# Designing a minibinder for a Costars family protein

The target is a eukaryotic Costars family protein: MNVEEEVGRLKEEIRRLGQQQQDGSCKVKFGVLFNDDRCANIFEALVGTLRAAKKRKVVTYDGELLLQGVHDNVEITLLPSAAAPA

The starting minibinder is: SEARRRELLRQLERYLAAYGFTSAAREELLAEIERDPDASPARRRYRERHARFRRKNMRYFRREIEEILAELAQ

The two are predicted to dock like this:
């Protein structure tokens, strides 16, 4: 799966596991993504996919490198512009 | 440039720390599997899966480290 496909799948999983906000964004904690069995099977390295999505302005979150077990409570926001139809 | 080199060294330090932390966490999961031979099948599968996923993360961090080292060598 290439990076563009992984970022697209990441958007789907954030919508599934997260909570949609009134502004159209969707929020989920890193630990929720990391501990989800489906995400674990989809993504080769979730941390790398998240970094790619942040560079593409699809998601935002505090920090650069999220570590499992340390940053579980960091909130990942799927941006509304990334959720809009092309 | 010197600015790029300093940034690469900062990133290298961060990825090395991430690798070490993830390796230690994986070792703990493997130790849990060994300590708890009577664990439920679901708990055993969870621990084994997460140990494998931490190995995948280590592979990603190692790859990033190798790329940084290659650029520093130029």
């Amino acid at each position: 799966m290439n990076v563009e496909e992984e970022v697209g799948r990441l958007k789907e999983e954030i919508r599934r596991l997260g909570q949609q906000q009134q502004d159209g964004s969707c929020k989920v904690k890193f630990g929720v993504l990391f501990n989800d069995d489906r995400c674990a099977n989809i993504f080769e390295a979730l941390v790398g996919t998240l970094r790619a999505a942040k560079k593409r302005k699809v998601v935002t979150y505090d920090g650069e490198l999220l570590l499992q077990g340390v940053h579980d409570n960091v909130e990942i926001t799927l941006l509304p512009s990334a959720a809009a139809p092309a | 440039s010197e600015a790029r080199r300093r940034e690469l060294l900062r990133q290298l330090e961060r990825y090395l720390a991430a690798y070490g932390f993830t390796s230690a966490a994986r070792e703990e999961l493997l130790a849990e599997i060994e300590r708890d031979p009577d664990a439920s099948p679901a708990r055993r599968r969870y621990r084994e899966r997460h140990a494998r996923f931490r190995r995948k993360n280590m592979r990603y961090f190692r790859r990033e480290i190798e790329e940084i080292l290659a650029e520093l060598a130029q």

All structures and binding outcomes here, however plausible, are computed rather than measured.

## Helix 1 and the target's R51

Problem: The binder's Y15 hydrogen-bonds to the target's R51 and rests against its L65. What does Y15R do?

Solution: The mutant ranks far worse than the starting design, which remains the running best. No reliable binding pose emerges. Arginine probably sacrifices the ring's packing while bringing a positive charge up to the target's R51.

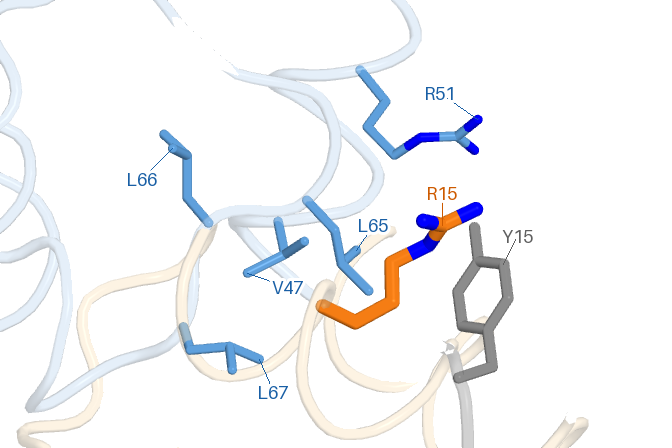
Y15R laid onto the earlier pose, with the old side chain gray, the new one orange and target residues V47, R51, L65, L66 and L67 blue. These views use one predicted model apiece and draw its polar contacts as dashes; some don't hold up in repeat predictions, and the text doesn't count them.

## Helix 2 near the target's F34, D37 and A40

Problem: The binder's F53 lies against the target's A40. How does the more polar ring of F53H fare?

Solution: It ranks about the same and is not kept. Histidine contacts the target's F34 and A40 and hydrogen-bonds to the F34 backbone. The binder's R49 also meets target A40, and its R54 bonds to the backbone of target Q68. The cost of removing water from polar groups may offset these gains.

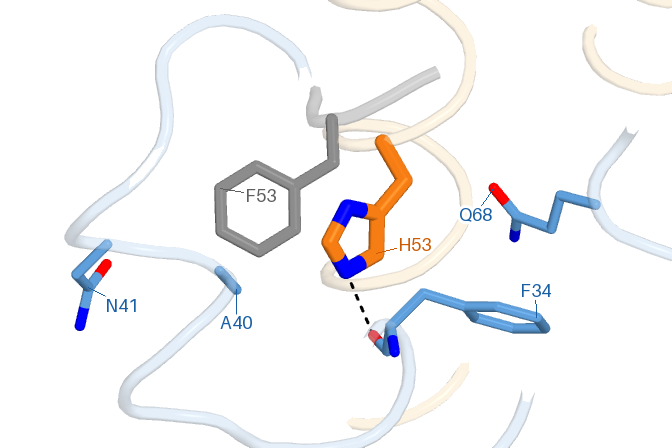
F53H with target residues F34, A40, N41 and Q68.

Problem: The binder's R54 only grazes the target's F34 and Q68. Does R54K make a difference?

Solution: The modelled interaction is essentially unchanged, so R54 stays. Lysine brushes target Q68, and exchanging one positive side chain for another at so light a contact probably matters little.

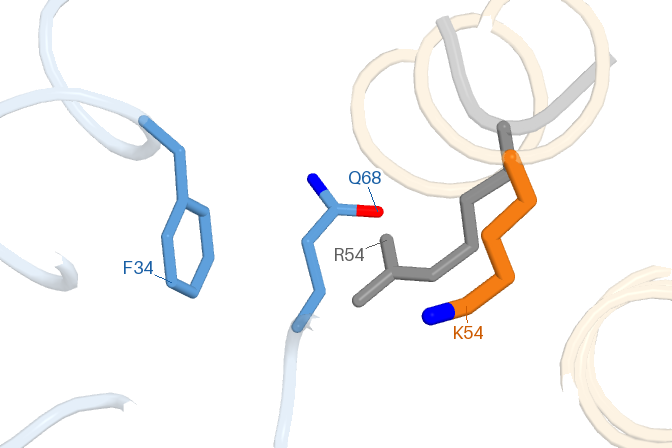
R54K with target residues F34 and Q68.

Problem: The binder's R49 forms a salt bridge with the target's D37. What follows from R49S?

Solution: The two designs are comparable by the score, and R49 stays. Serine gives up the bridge and just skims the target's A40 and N41, suggesting that this charge pair contributes little here.

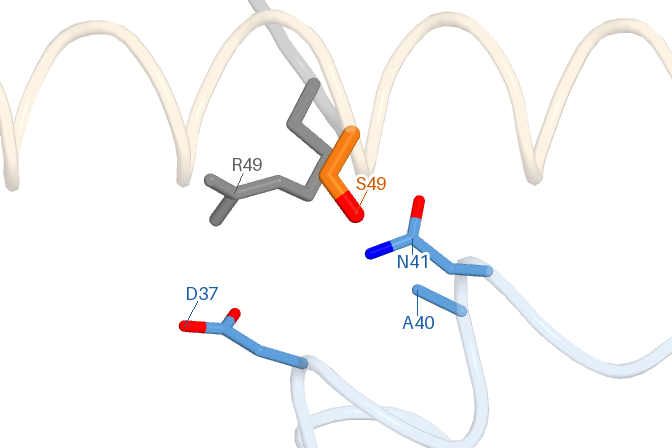
R49S with target residues D37, A40 and N41.

## The target's surface around G48, L65 and Q68

Problem: Y60, on the binder's helix 2, covers the target's A45 and G48. What is the effect of Y60R?

Solution: This mutant is expected to be a much weaker binder and is dropped. It has no dependable pose. Alanine and glycine likely offer a shallow surface that suits a flat ring better than a flexible, charged chain.

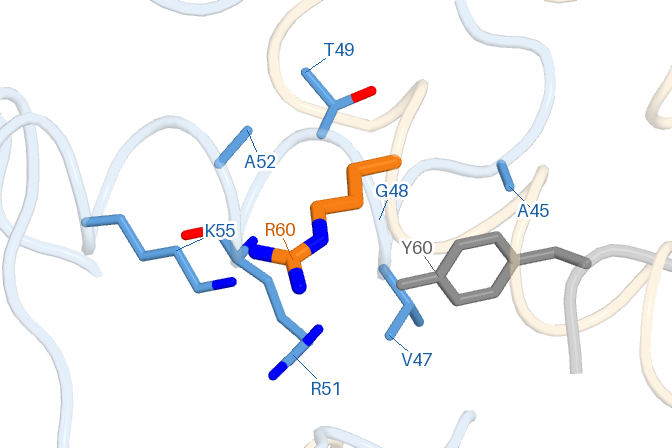
Y60R laid onto the earlier pose, with target residues including A45, V47, G48 and R51.

Problem: Y15F removes just the hydroxyl from the binder's Y15, which bonds to target R51 and contacts target L65. How does it compare?

Solution: It is far inferior by the score, and tyrosine stays. The binder cannot be placed with confidence. Since the ring remains, the lost hydrogen bond is the likeliest cause.

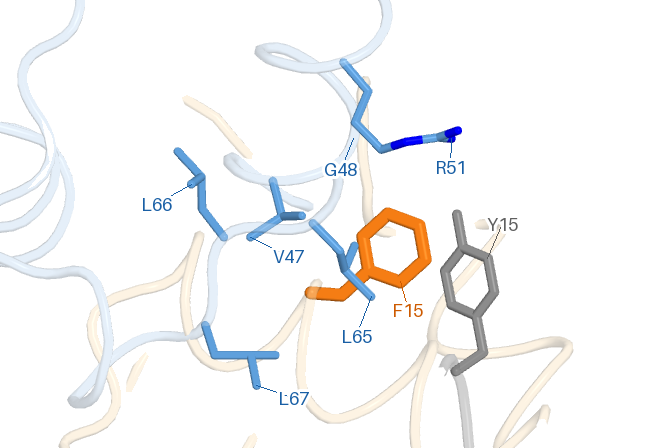
Y15F laid onto the earlier pose, with target residues including V47, R51 and L65.

Problem: A18, on the binder's helix 1, makes only faint contact with the target's L65 and L67. What happens with A18G?

Solution: The mutant ranks far worse and is discarded. Its pose is uncertain. The faint contacts hardly explain so large a loss, but glycine may loosen the helix or leave a gap beside the leucines.

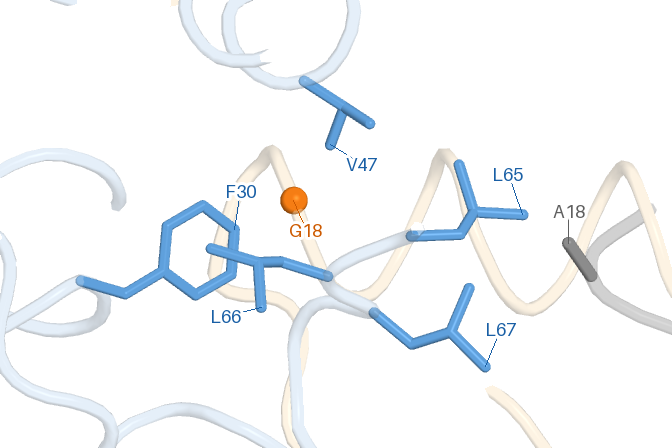
A18G laid onto the earlier pose, with target residues including V47, L65 and L67.

Problem: N57, on the binder's helix 2, hydrogen-bonds to the target's Q68. Where does N57I rank?

Solution: Far worse, so the running best stands. No convincing complex is predicted. Isoleucine's side chain cannot hydrogen-bond, which may leave target Q68 without a partner.

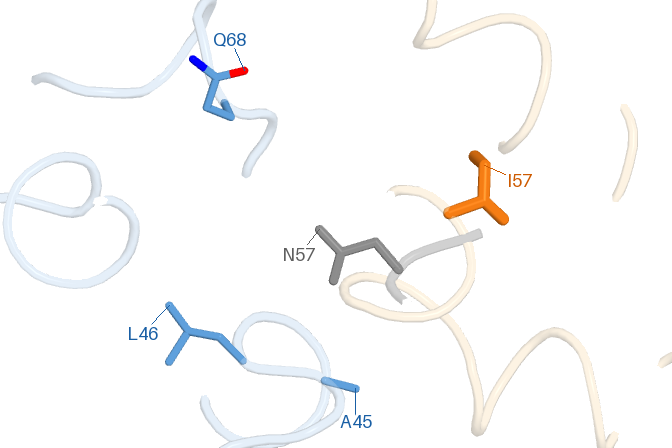
N57I with target residues A45, L46 and Q68.

Problem: The binder's Y60 lies over the target's A45 and G48. What does the hydrophobic edit Y60L bring?

Solution: The modelled interaction gets much weaker, and Y60 stays. As with arginine, no trustworthy pose appears. Hydrophobicity alone seems insufficient, and the site may need tyrosine's broad ring.

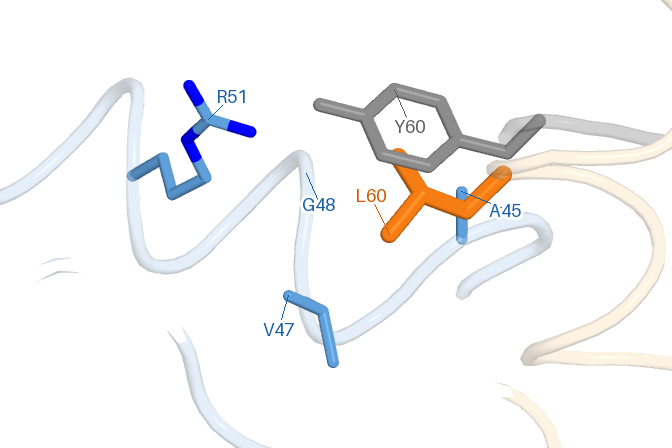
Y60L with target residues A45, V47, G48 and R51.

Problem: F21, on the binder's helix 1, leans on the target's V70. How does the larger ring of F21W do?

Solution: It ranks about level and is not adopted. Tryptophan spans the target's Q68, G69 and V70, while binder R49 gains packing with target D37 and A40, and binder R54 with target Q68. The added contacts bring no evident benefit.

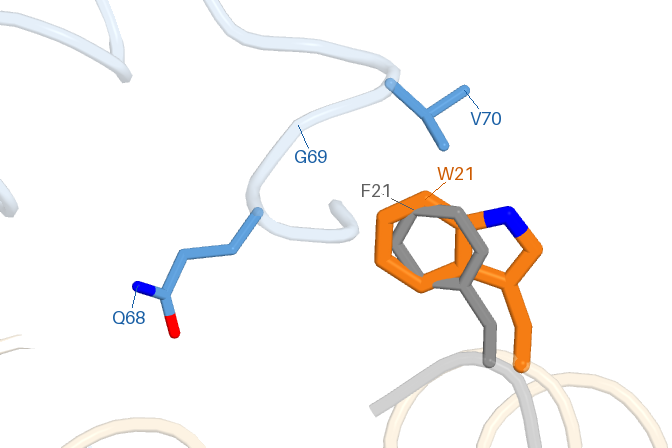
F21W with target residues Q68, G69 and V70.

Problem: N57D puts a negative charge where the binder's N57 bonds to the target's Q68. What is the result?

Solution: The mutant is expected to be a much stronger binder and becomes the running best. D57 keeps the bond, binder R54 now bonds to and packs against target Q68, and binder Y60 reaches target V47. Unlike isoleucine, aspartate preserves asparagine's shape and is a strong hydrogen-bond acceptor, which may help seat the neighbouring side chains.

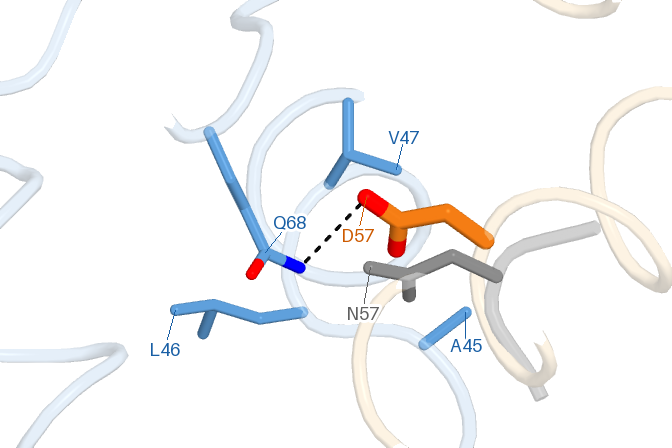
N57D with target residues A45, L46, V47 and Q68.

## Helix 2 between the target's F34 and Q68

Problem: With D57 in place, the binder's F53 sits against the target's F34 and A40. What does F53S change?

Solution: The mutant is superior by the score, making F53S/N57D the running best. Serine trades the ring's packing for a hydrogen bond to target Q68, which apparently favors another small polar partner.

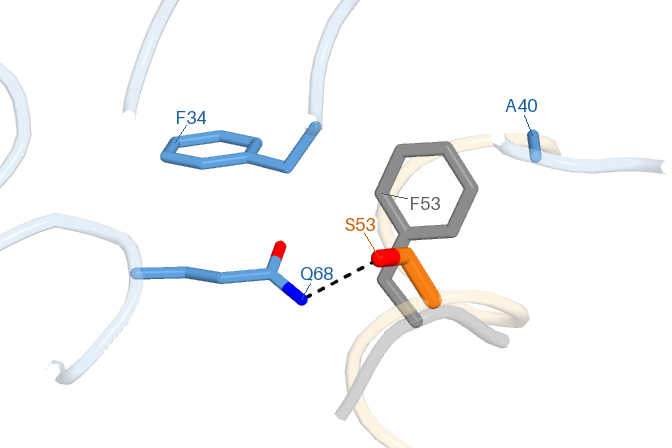
F53S with target residues F34, A40 and Q68.

Problem: The binder's S53 now bonds to the target's Q68. How does S53H compare?

Solution: It ranks far worse, so serine stays. Histidine contacts target A40 but lacks the Q68 bond, and the binder's H50 loses its packing against target F34. Histidine earlier matched phenylalanine, so both rings may simply fit less well than serine.

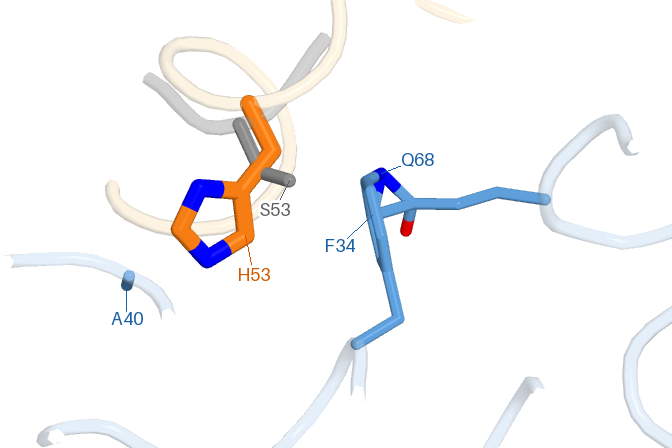
S53H with target residues F34, A40 and Q68.

## Along the target's loop from E64 to Q68

Problem: R14, on the binder's helix 1, forms a salt bridge with the target's E64 and contacts its L65. What comes of R14M?

Solution: The modelled interaction gets stronger, and R14M joins the running best. Methionine lies against both target residues. Nonpolar packing here is plausibly worth more than the charge pair.

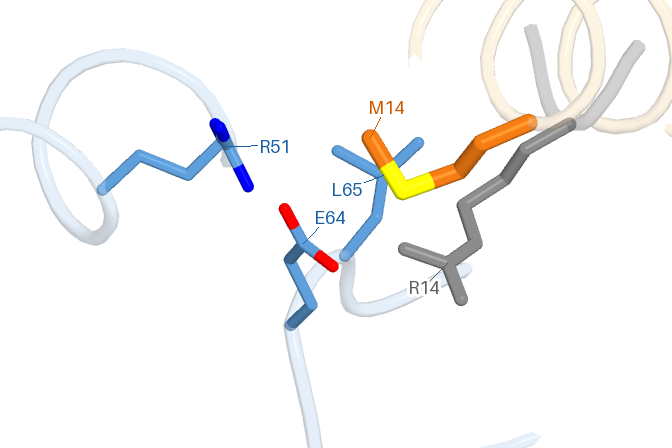
R14M with target residues R51, E64 and L65.

Problem: T22, on the binder's helix 1, scarcely reaches the target's L67. What does T22L do?

Solution: It ranks worse and is set aside. Leucine and binder F21 both pack against target L67, but binder F61 loses its contact there. Binder R49 gains packing with target D37, and binder S53 a backbone hydrogen bond with target Q68. Displacing F61 may outweigh these additions.

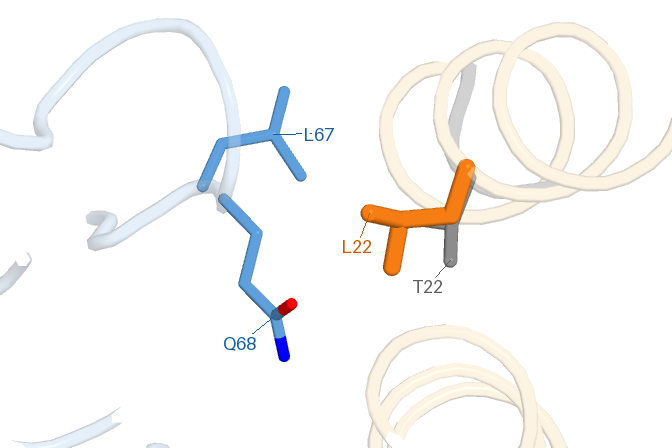
T22L with target residues L67 and Q68.

Problem: With M14 present, the binder's S53 still bonds to the target's Q68. How does S53H fare in this setting?

Solution: The mutant is expected to be a weaker binder, and S53 remains. Histidine only brushes the target's F34 and Q68, and binder R49 loses its bond to the backbone of target N35. Losing serine's hydrogen bond is again a likely cause.

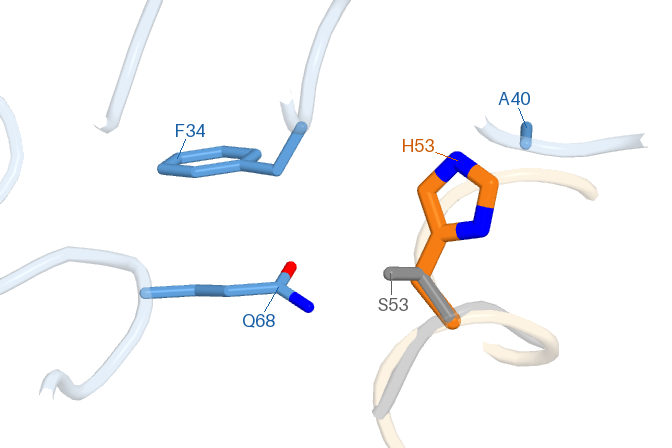
S53H with target residues F34, A40 and Q68.

Problem: A25, on the binder's helix 1, has no consistent contact with the target. What is the effect of A25L?

Solution: It is inferior by the score and is not kept. Leucine grazes target Q68, while binder R54 loses its hydrogen bond to that residue. The added bulk may disturb this polar cluster.

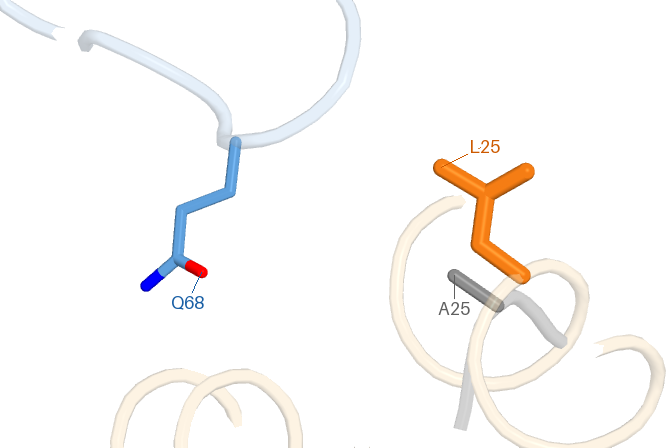
A25L with target residue Q68.

Problem: In the running best, Y15 still bonds to the target's R51 and contacts its L65. What does Y15F do alongside R14M/F53S/N57D?

Solution: The modelled interaction gets far weaker, and Y15 stays. Once more the pose is unreliable, suggesting that gains elsewhere cannot replace this hydroxyl.

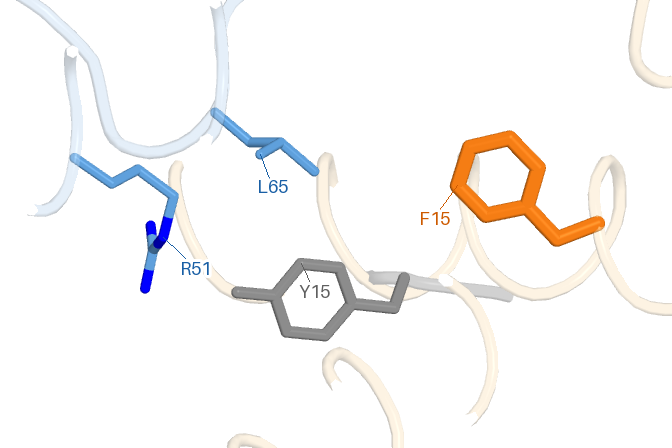
Y15F laid onto the earlier pose, with target residues R51 and L65.

## The whole interface

The overall best design carries R14M/F53S/N57D, ranks far better than the start and has a confidently predicted interface.

Its sequence is: SEARRRELLRQLEMYLAAYGFTSAAREELLAEIERDPDASPARRRYRERHARSRRKDMRYFRREIEEILAELAQ

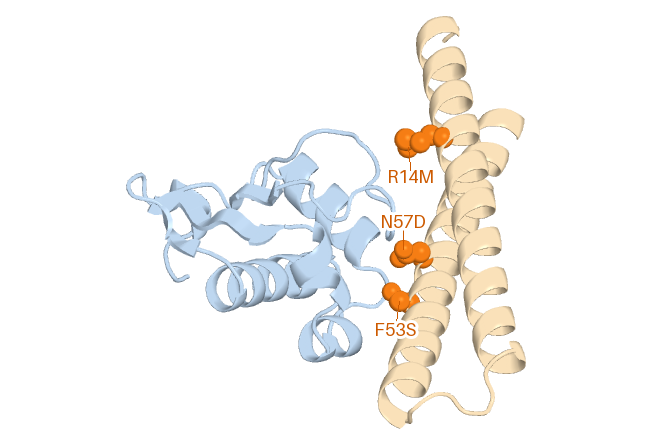
The final complex, with the target pale blue, the binder pale orange and the side chains changed by R14M/F53S/N57D as orange spheres.

The predictions favor two tyrosine anchors on the binder: Y15, with its hydroxyl available to target R51, and Y60, spread over target A45, V47 and G48. Around the target's Q68 they favor compact hydrogen-bonding partners, aspartate at binder position 57 and serine at 53, joined by R54. Beside the target's L65 they prefer methionine to arginine at binder position 14, and alanine to glycine at 18.

Binder positions 21, 49 and 54 look more tolerant, though each is tested with only one replacement, in the starting design. The predictions argue against replacing either tyrosine anchor, and against glycine at 18, isoleucine at 57, a ring at 53, or leucine at 22 or 25, where new contacts come at the expense of existing ones.